Biochemist: The target is the bacterial UPF0102 protein D6795_19625, possibly just one domain of it: MQGKGQSLGRMGEERAVAYLERGGYEIVARNYRIRSGEIDIIARKGGILVFVEVKTRRSRTFGSGEESIDRAKQRQIAKTAAHYLQTLPPLERDIRFDVITVQISEGDVWISHIPDAFSTPEGTFYG

The starting design is an 84-residue minibinder: SLKEYNIDDFSKEQIIAAVKDYLEEVKKKGPQGGMTAEDVEALIAELEAAKSENDVRKVLLRLQNKKGSAAMGQVPRHLKKRYQ

The two are predicted to dock like this:
């Protein structure tokens, strides 16, 4: 797919945005970046601010070993989310961390949305 | 453009039925997507234990993380075969 002028990851993100919009989410930001991290999509629905990681894969890609929550990635996302929240008015907010998977299987695109895929680790926001 | 499906459109029961089809294929043809029959039986047990739609999605995410996209891709493949 590299010859199309758009990466696999960018295609997956576009599909995730469209999926969220169809689900009634407002897209607040995309590719929000700090020095040590990035959040793919920041969205809002029903008074909840949602930080979304998009994982795009072809069906023939091997996975890692034993499933463990990638704590480094989760800390990175949580730290980036904390930074984003500091740019907003100091209001009490409900936040959530979601994963959207975009799987290409036999020429078709399969989307899955995992709300509340992980919780914010205590102590992640130490400055 | 690629045709798009949403796993969220399938119930827990529909997903389990598709994975049982996957198990039967593995029993007949040997491992598919890097999964033995024992691996697929374990997946079915996890799906059966799931108490909510969100739990089902988490089982599938764990499958992808532990066994890779080739294994995870079998779930869409069998969903398509059975319901599409």
């Amino acid at each position: 797919m590299q010859g199309k002028g758009q990466s696999l990851g960018r295609m997956g993100e576009e599909r995730a945005v469209a999926y969220l919009e169809r689900g009634g989410y407002e897209i607040v930001a995309r590719n929000y970046r700090i020095r040590s991290g990035e959040i793919d999509i920041i969205a809002r629905k029903g008074g909840i601010l949602v930080f979304v990681e998009v994982k795009t894969r072809r069906s023939r890609t091997f996975g890692s070993g034993e499933e463990s929550i990638d704590r480094a990635k989760q800390r990175q996302i949580a730290k980036t989310a904390a930074h984003y929240l500091q740019t907003l008015p100091p209001l009490e907010r409900d936040i959530r961390f979601d994963v959207i998977t975009v799987q290409i299987s036999e020429g078709d695109v399969w989307i899955s949305h995992i709300p509340d895929a992980f919780s914010t680790p205590e102590g992640t926001f130490y400055g | 453009s690629l045709k798009e499906y949403n796993i969220d459109d399938f119930s827990k029961e529909q997903i389990i039925a598709a994975v049982k089809d996957y198990l039967e294929e593995v029993k007949k043809k040997g491992p598919q997507g890097g999964m033995t029959a024992e691996d697929v039986e374990a997946l079915i047990a996890e799906l059966e234990a799931a108490k909510s739609e969100n739990d089902v999605r988490k089982v599938l995410l764990r499958l992808q993380n532990k066994k890779g996209s080739a294994a995870m891709g079998q779930v869409p493949r069998h969903l398509k075969k059975r319901y599409q």

Where does it sit?

Structural biologist: Its short strand pairs with target V109 and I111, near R15 and Y19, while its helices cover W110, I114 and the loop around T61. Every structure and outcome here is computed, not measured.

Biochemist: Binder D8 hydrogen-bonds to target Y19 and the H113 backbone; binder K80 forms a salt bridge with D108 and packs on W110. Would D8E/K80M leave binding unaffected?

Structural biologist: No, predicted binding drops sharply, and no reliable pose emerges. Lengthening the acid or removing the positive charge could be responsible.

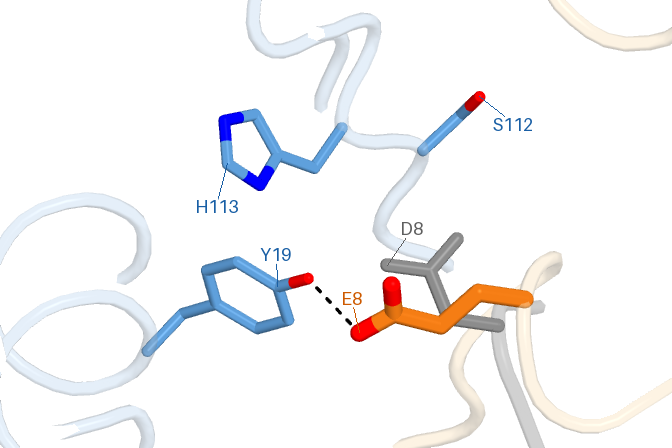
D8E beside target Y19, S112 and H113, with the old side chain gray, the new one orange and target residues blue. Throughout, dashed lines are the polar contacts of just the one model drawn; the discussion ignores those that don't recur across predictions.

Biochemist: Binder K3 pairs backbones with target V109, and N65 grazes target K55. Is K3F/N65V likely to be harmful?

Structural biologist: Yes, very harmful in the prediction. The complex is too uncertain to show which hydrophobic replacement matters.

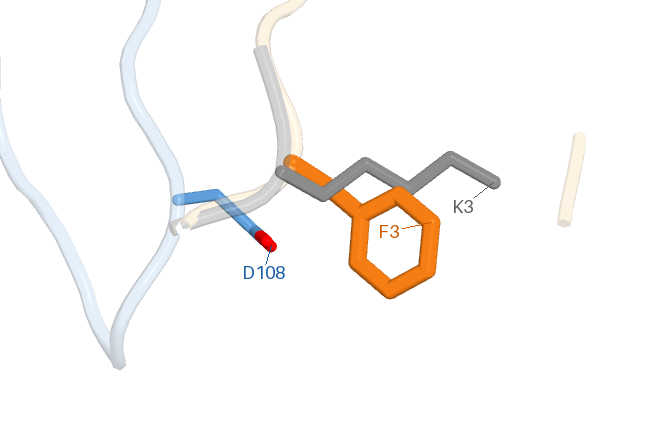
K3F beside target D108.

Biochemist: Would K80F alone, replacing the lysine against target D108 and W110, bind better or worse than the running best?

Structural biologist: Neither; it is predicted about the same and isn't kept. The pose shifts and F80 packs on target F62 and W110, perhaps offsetting the lost salt bridge.

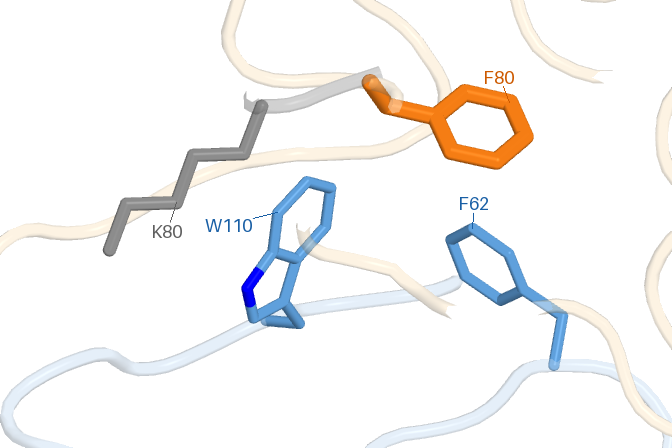
K80F with target F62 and W110, the old binder laid onto the new pose.

Biochemist: Binder S69 packs on target R57, and its backbone bonds to Q103. Would S69D leave binding unchanged?

Structural biologist: No, computed binding falls. D69 keeps both contacts and adds a salt bridge with target R57, so the contacts don't explain the loss.

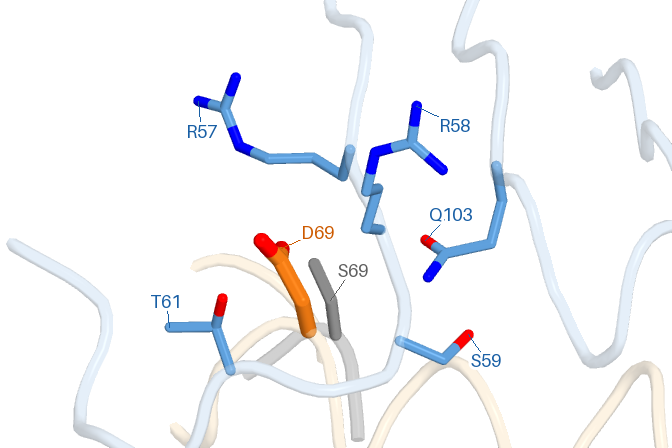
S69D among target R57, R58, S59, T61 and Q103.

Biochemist: Binder G68 brushes target G63, and A70 makes backbone bonds with S59 and T61. Is G68L/A70E likely to hurt?

Structural biologist: Yes, severely, by prediction, with no dependable pose. Larger side chains may crowd this close approach to the target loop.

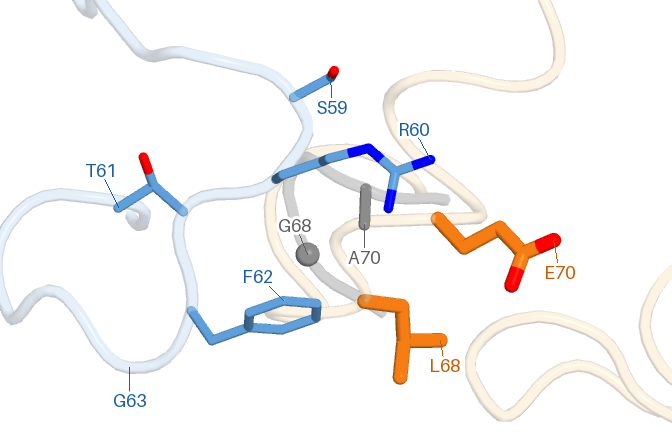
G68L/A70E along target S59 through G63.

Biochemist: Binder L61 packs on target V99, and A70 lies against that same loop. Would L61Q/A70Y bind better or worse?

Structural biologist: Far worse, the prediction says, and its placement is uncertain. Glutamine may suit the hydrophobic patch poorly, or tyrosine may be too bulky.

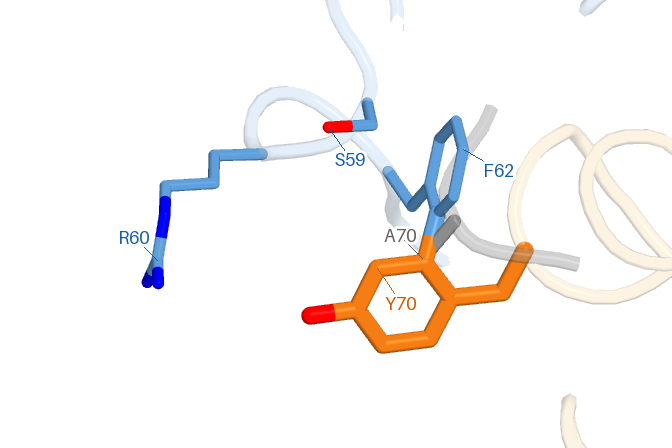
A70Y near target S59, R60 and F62.

Biochemist: Binder K3 holds target V109 through its backbone. Is it true that K3Y would make no difference?

Structural biologist: No, modelled binding weakens, although the backbone bond survives. Lysine might better suit nearby target D108, but the contacts don't establish that.

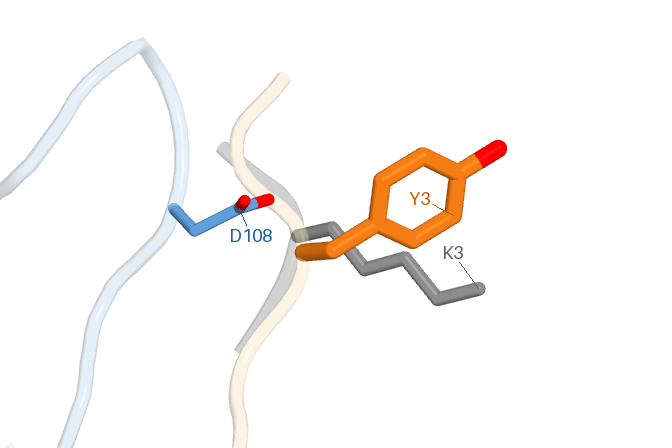
K3Y beside target D108.

Biochemist: Binder I7 packs on target W110 and S112 and pairs backbones with I111. Is I7G likely to be harmful?

Structural biologist: Yes, it is predicted to be. G7 keeps the pairing but loses the packing, suggesting that the side chain contributes too.

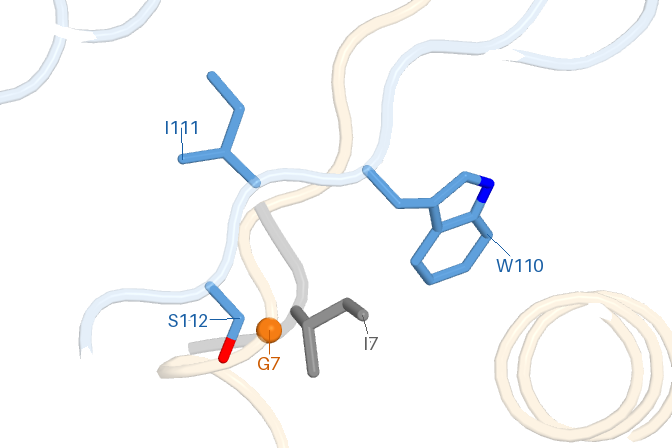
I7G against target W110, I111 and S112.

Biochemist: Binder S69 touches target R57 and Q103, and the G73 backbone bonds to S105. Would S69Q/G73T do better or worse?

Structural biologist: Worse, computationally. Q69 still packs on target R57, but the bonds to Q103 and S105 go, as does binder A70's bond to T61. Added bulk may displace the helix.

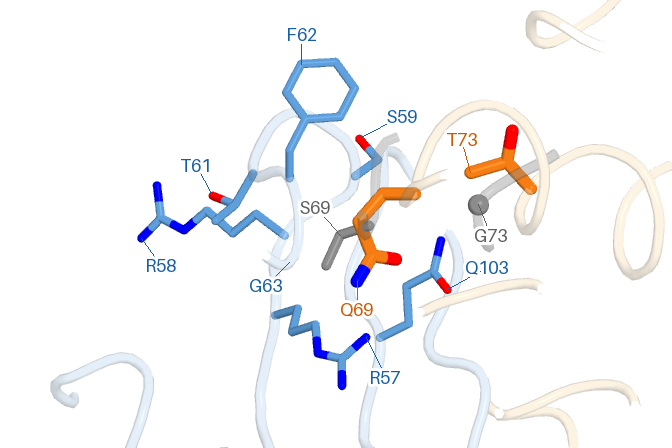
S69Q/G73T near target R57, S59, T61 and Q103.

Biochemist: Binder F10 and K80 both pack on target W110, with K80 also pairing with D108. Would binding be unaffected by F10Y/K80Y?

Structural biologist: No, expected binding plunges, leaving no trustworthy pose. Since phenylalanine is tolerated at 80, either new hydroxyl might be the problem.

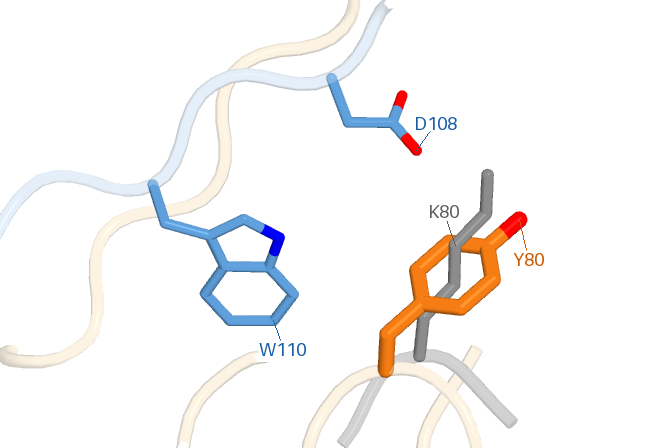
K80Y beside target D108 and W110.

Biochemist: Binder N65 skims target G65, and A70 bonds to the S59 and T61 backbones. Is N65E/A70I likely to do harm?

Structural biologist: Yes, predicted binding declines. E65 makes little contact, while I70 packs on target R60, T61 and F62 without those backbone bonds, possibly a poor trade.

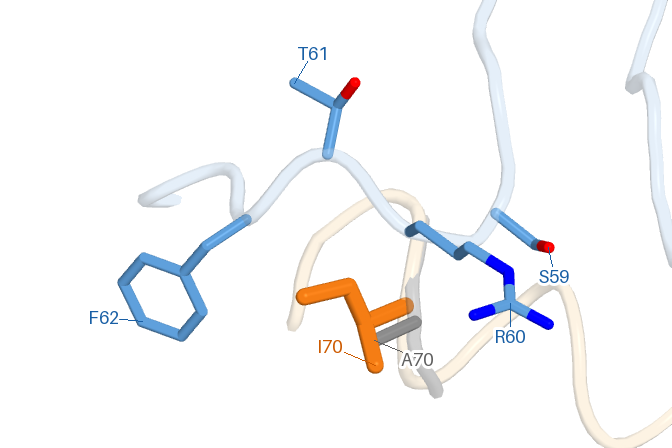
A70I against target S59, R60, T61 and F62.

Biochemist: Binder L2 packs on target V109, and K66 hardly reaches target G65. Would L2M/K66E bind better or worse?

Structural biologist: Better in the prediction, so it becomes the running best. M2 packs on target G107 and V109, and binder K3 and S69 gain hydrogen bonds. E66 has no stable contact. Methionine's reach may help, though neither edit is isolated.

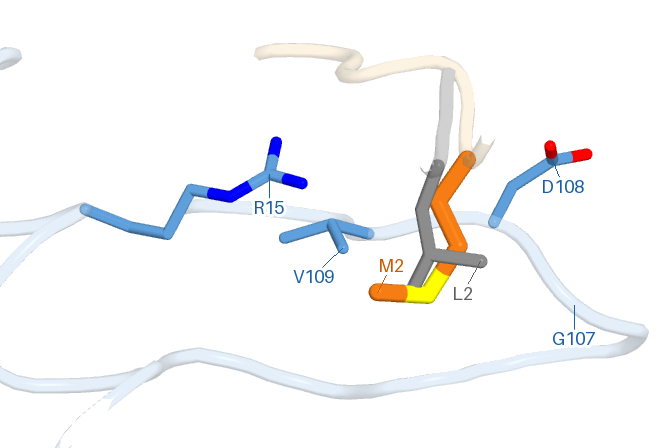
L2M near target R15, G107, D108 and V109.

Biochemist: Binder R57 packs on target I114, and R77 on target E106. Would R57Y/R77E leave that design's binding unaffected?

Structural biologist: No, computed binding falls steeply. Y57 stays on target I114, but E77 pairs with R60 instead, and binder D8 loses its bonds to S112 and H113. Repulsion from target E106 may contribute.

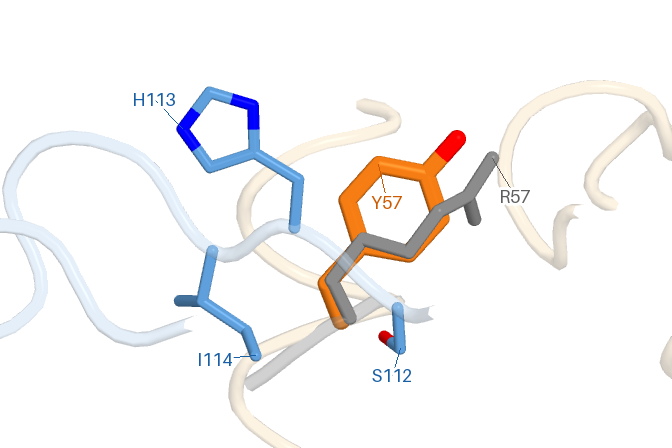
R57Y beside target S112, H113 and I114.

Biochemist: Binder L61 rests on target V99, and Q64 lightly touches target K55 and R57. Is L61I/Q64E likely to be damaging?

Structural biologist: Yes, the predicted loss is large, with no convincing pose. Branching near the backbone or the added charge could each disturb this helix's fit.

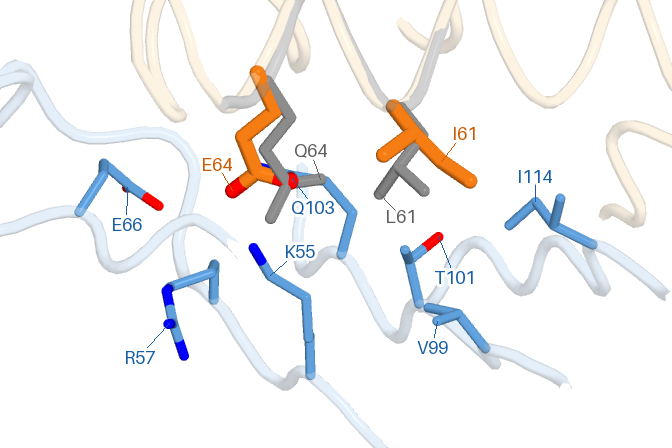
L61I/Q64E near target K55, R57 and V99, the variant laid onto the earlier design's pose.

Biochemist: Binder D8 now bonds to target Y19, S112 and the H113 backbone; R77 packs on E106. Would D8N/R77K be better or worse?

Structural biologist: Predicted better, and both edits carry forward. N8 keeps only the H113 bond, K77 stays on target E106, and binder G68 gains a backbone bond to G63. A neutral amide may be easier to bury, but the credit can't be divided.

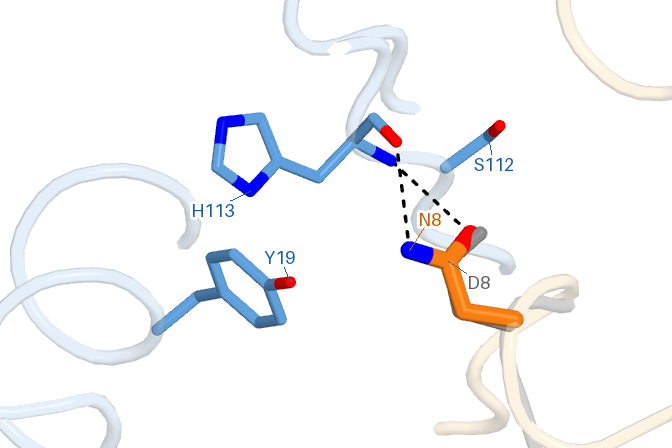
D8N beside target Y19, S112 and H113.

Biochemist: Binder Q64 grazes target K55 and R57, while S69 now bonds to target R58, R60, T61, E66 and Q103. Would Q64E/S69E leave binding as it is?

Structural biologist: No, modelled binding drops greatly. Both glutamates form salt bridges with target R57, and E64 also with K55, but serine's network and the backbone bonds to G63 vanish. Charge pairing apparently can't replace that close fit.

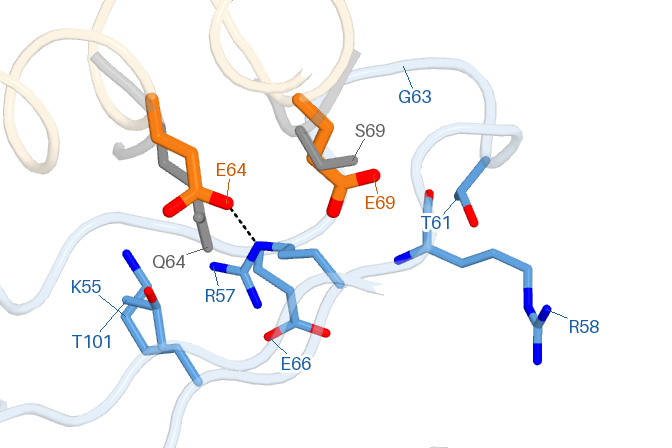
Q64E/S69E among target K55, R57, R58, T61 and E66.

Biochemist: Binder I7 packs on target W110 and S112, and G33 just reaches F62. Is I7V/G33R likely to be harmful?

Structural biologist: No, it is predicted neutral and isn't kept. V7 retains the backbone pairing and packs on target I111 and S112; R33 packs on F62. Valine may preserve enough hydrophobic contact.

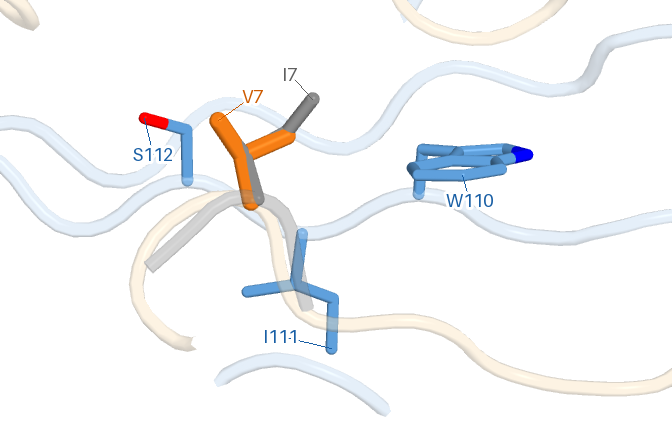
I7V against target W110, I111 and S112.

Biochemist: Binder G68 bonds to the target G63 backbone, and K80 contacts D108 and W110. Would G68F/K80S bind better or worse?

Structural biologist: Much worse, as modelled. F68 makes no lasting contact, S80 scarcely reaches target W110, and binder K67 and S69 lose loop contacts. Both patches probably suffer.

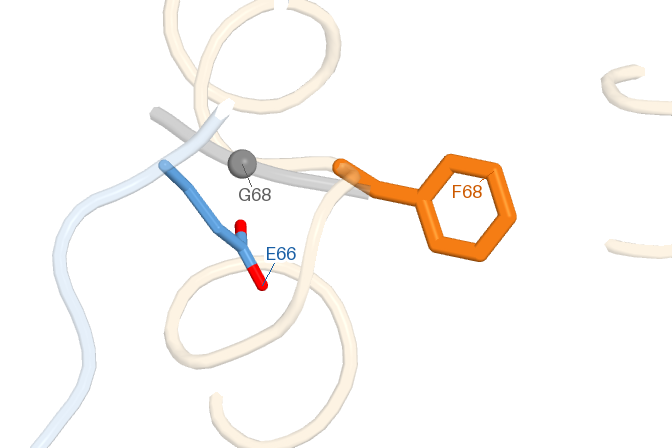
G68F near target E66, the old binder laid onto the new pose.

Biochemist: Binder N6 only brushes target Y19, I111 and S112. Would N6H leave binding unaffected?

Structural biologist: No, predicted binding rises, and the edit stays. H6 packs on target Y19 and I111, and binder R57 gains a bond to the H113 backbone. The ring probably fills space that asparagine leaves open.

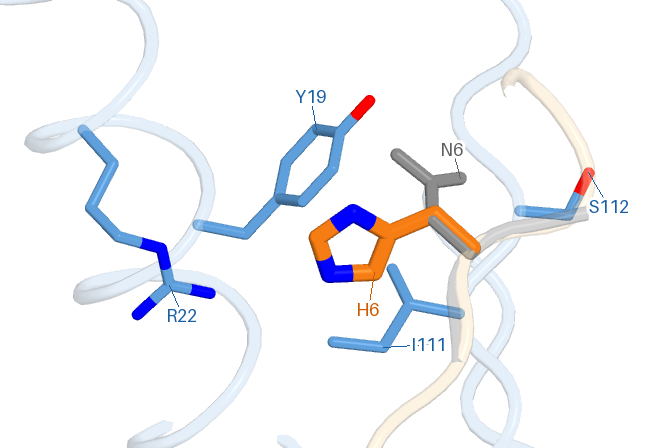
N6H among target Y19, R22, I111 and S112.

Biochemist: Which design is best overall?

Structural biologist: That one, carrying L2M/N6H/D8N/K66E/R77K. It is predicted to bind far better than the start, with a confidently modelled interface: SMKEYHINDFSKEQIIAAVKDYLEEVKKKGPQGGMTAEDVEALIAELEAAKSENDVRKVLLRLQNEKGSAAMGQVPKHLKKRYQ

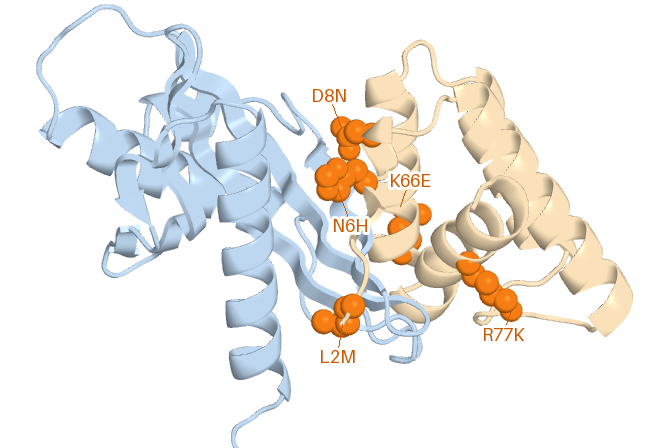
The final complex, target pale blue and binder pale orange, with side chains that differ from the start as orange spheres.

Biochemist: What does this target want from a binder?

Structural biologist: The predictions favor backbone pairing with target V109 and I111, supported by histidine at binder position 6 and a branched hydrophobic residue at 7. Methionine at 2, asparagine at 8 and lysine at 77 look useful, though each arrives with another edit. Binder Y5, F10, P76, L79 and K80 cover target W110, with phenylalanine tolerated at 80, while L61 covers V99.

Near the target's T61 loop and S105, they favor small binder residues: G68, S69, A70 and G73. Avoid bulk there, aromatics at 3, glycine at 7, and acids at 64 or 69, even where a salt bridge forms. Several of these cautions rest on paired edits.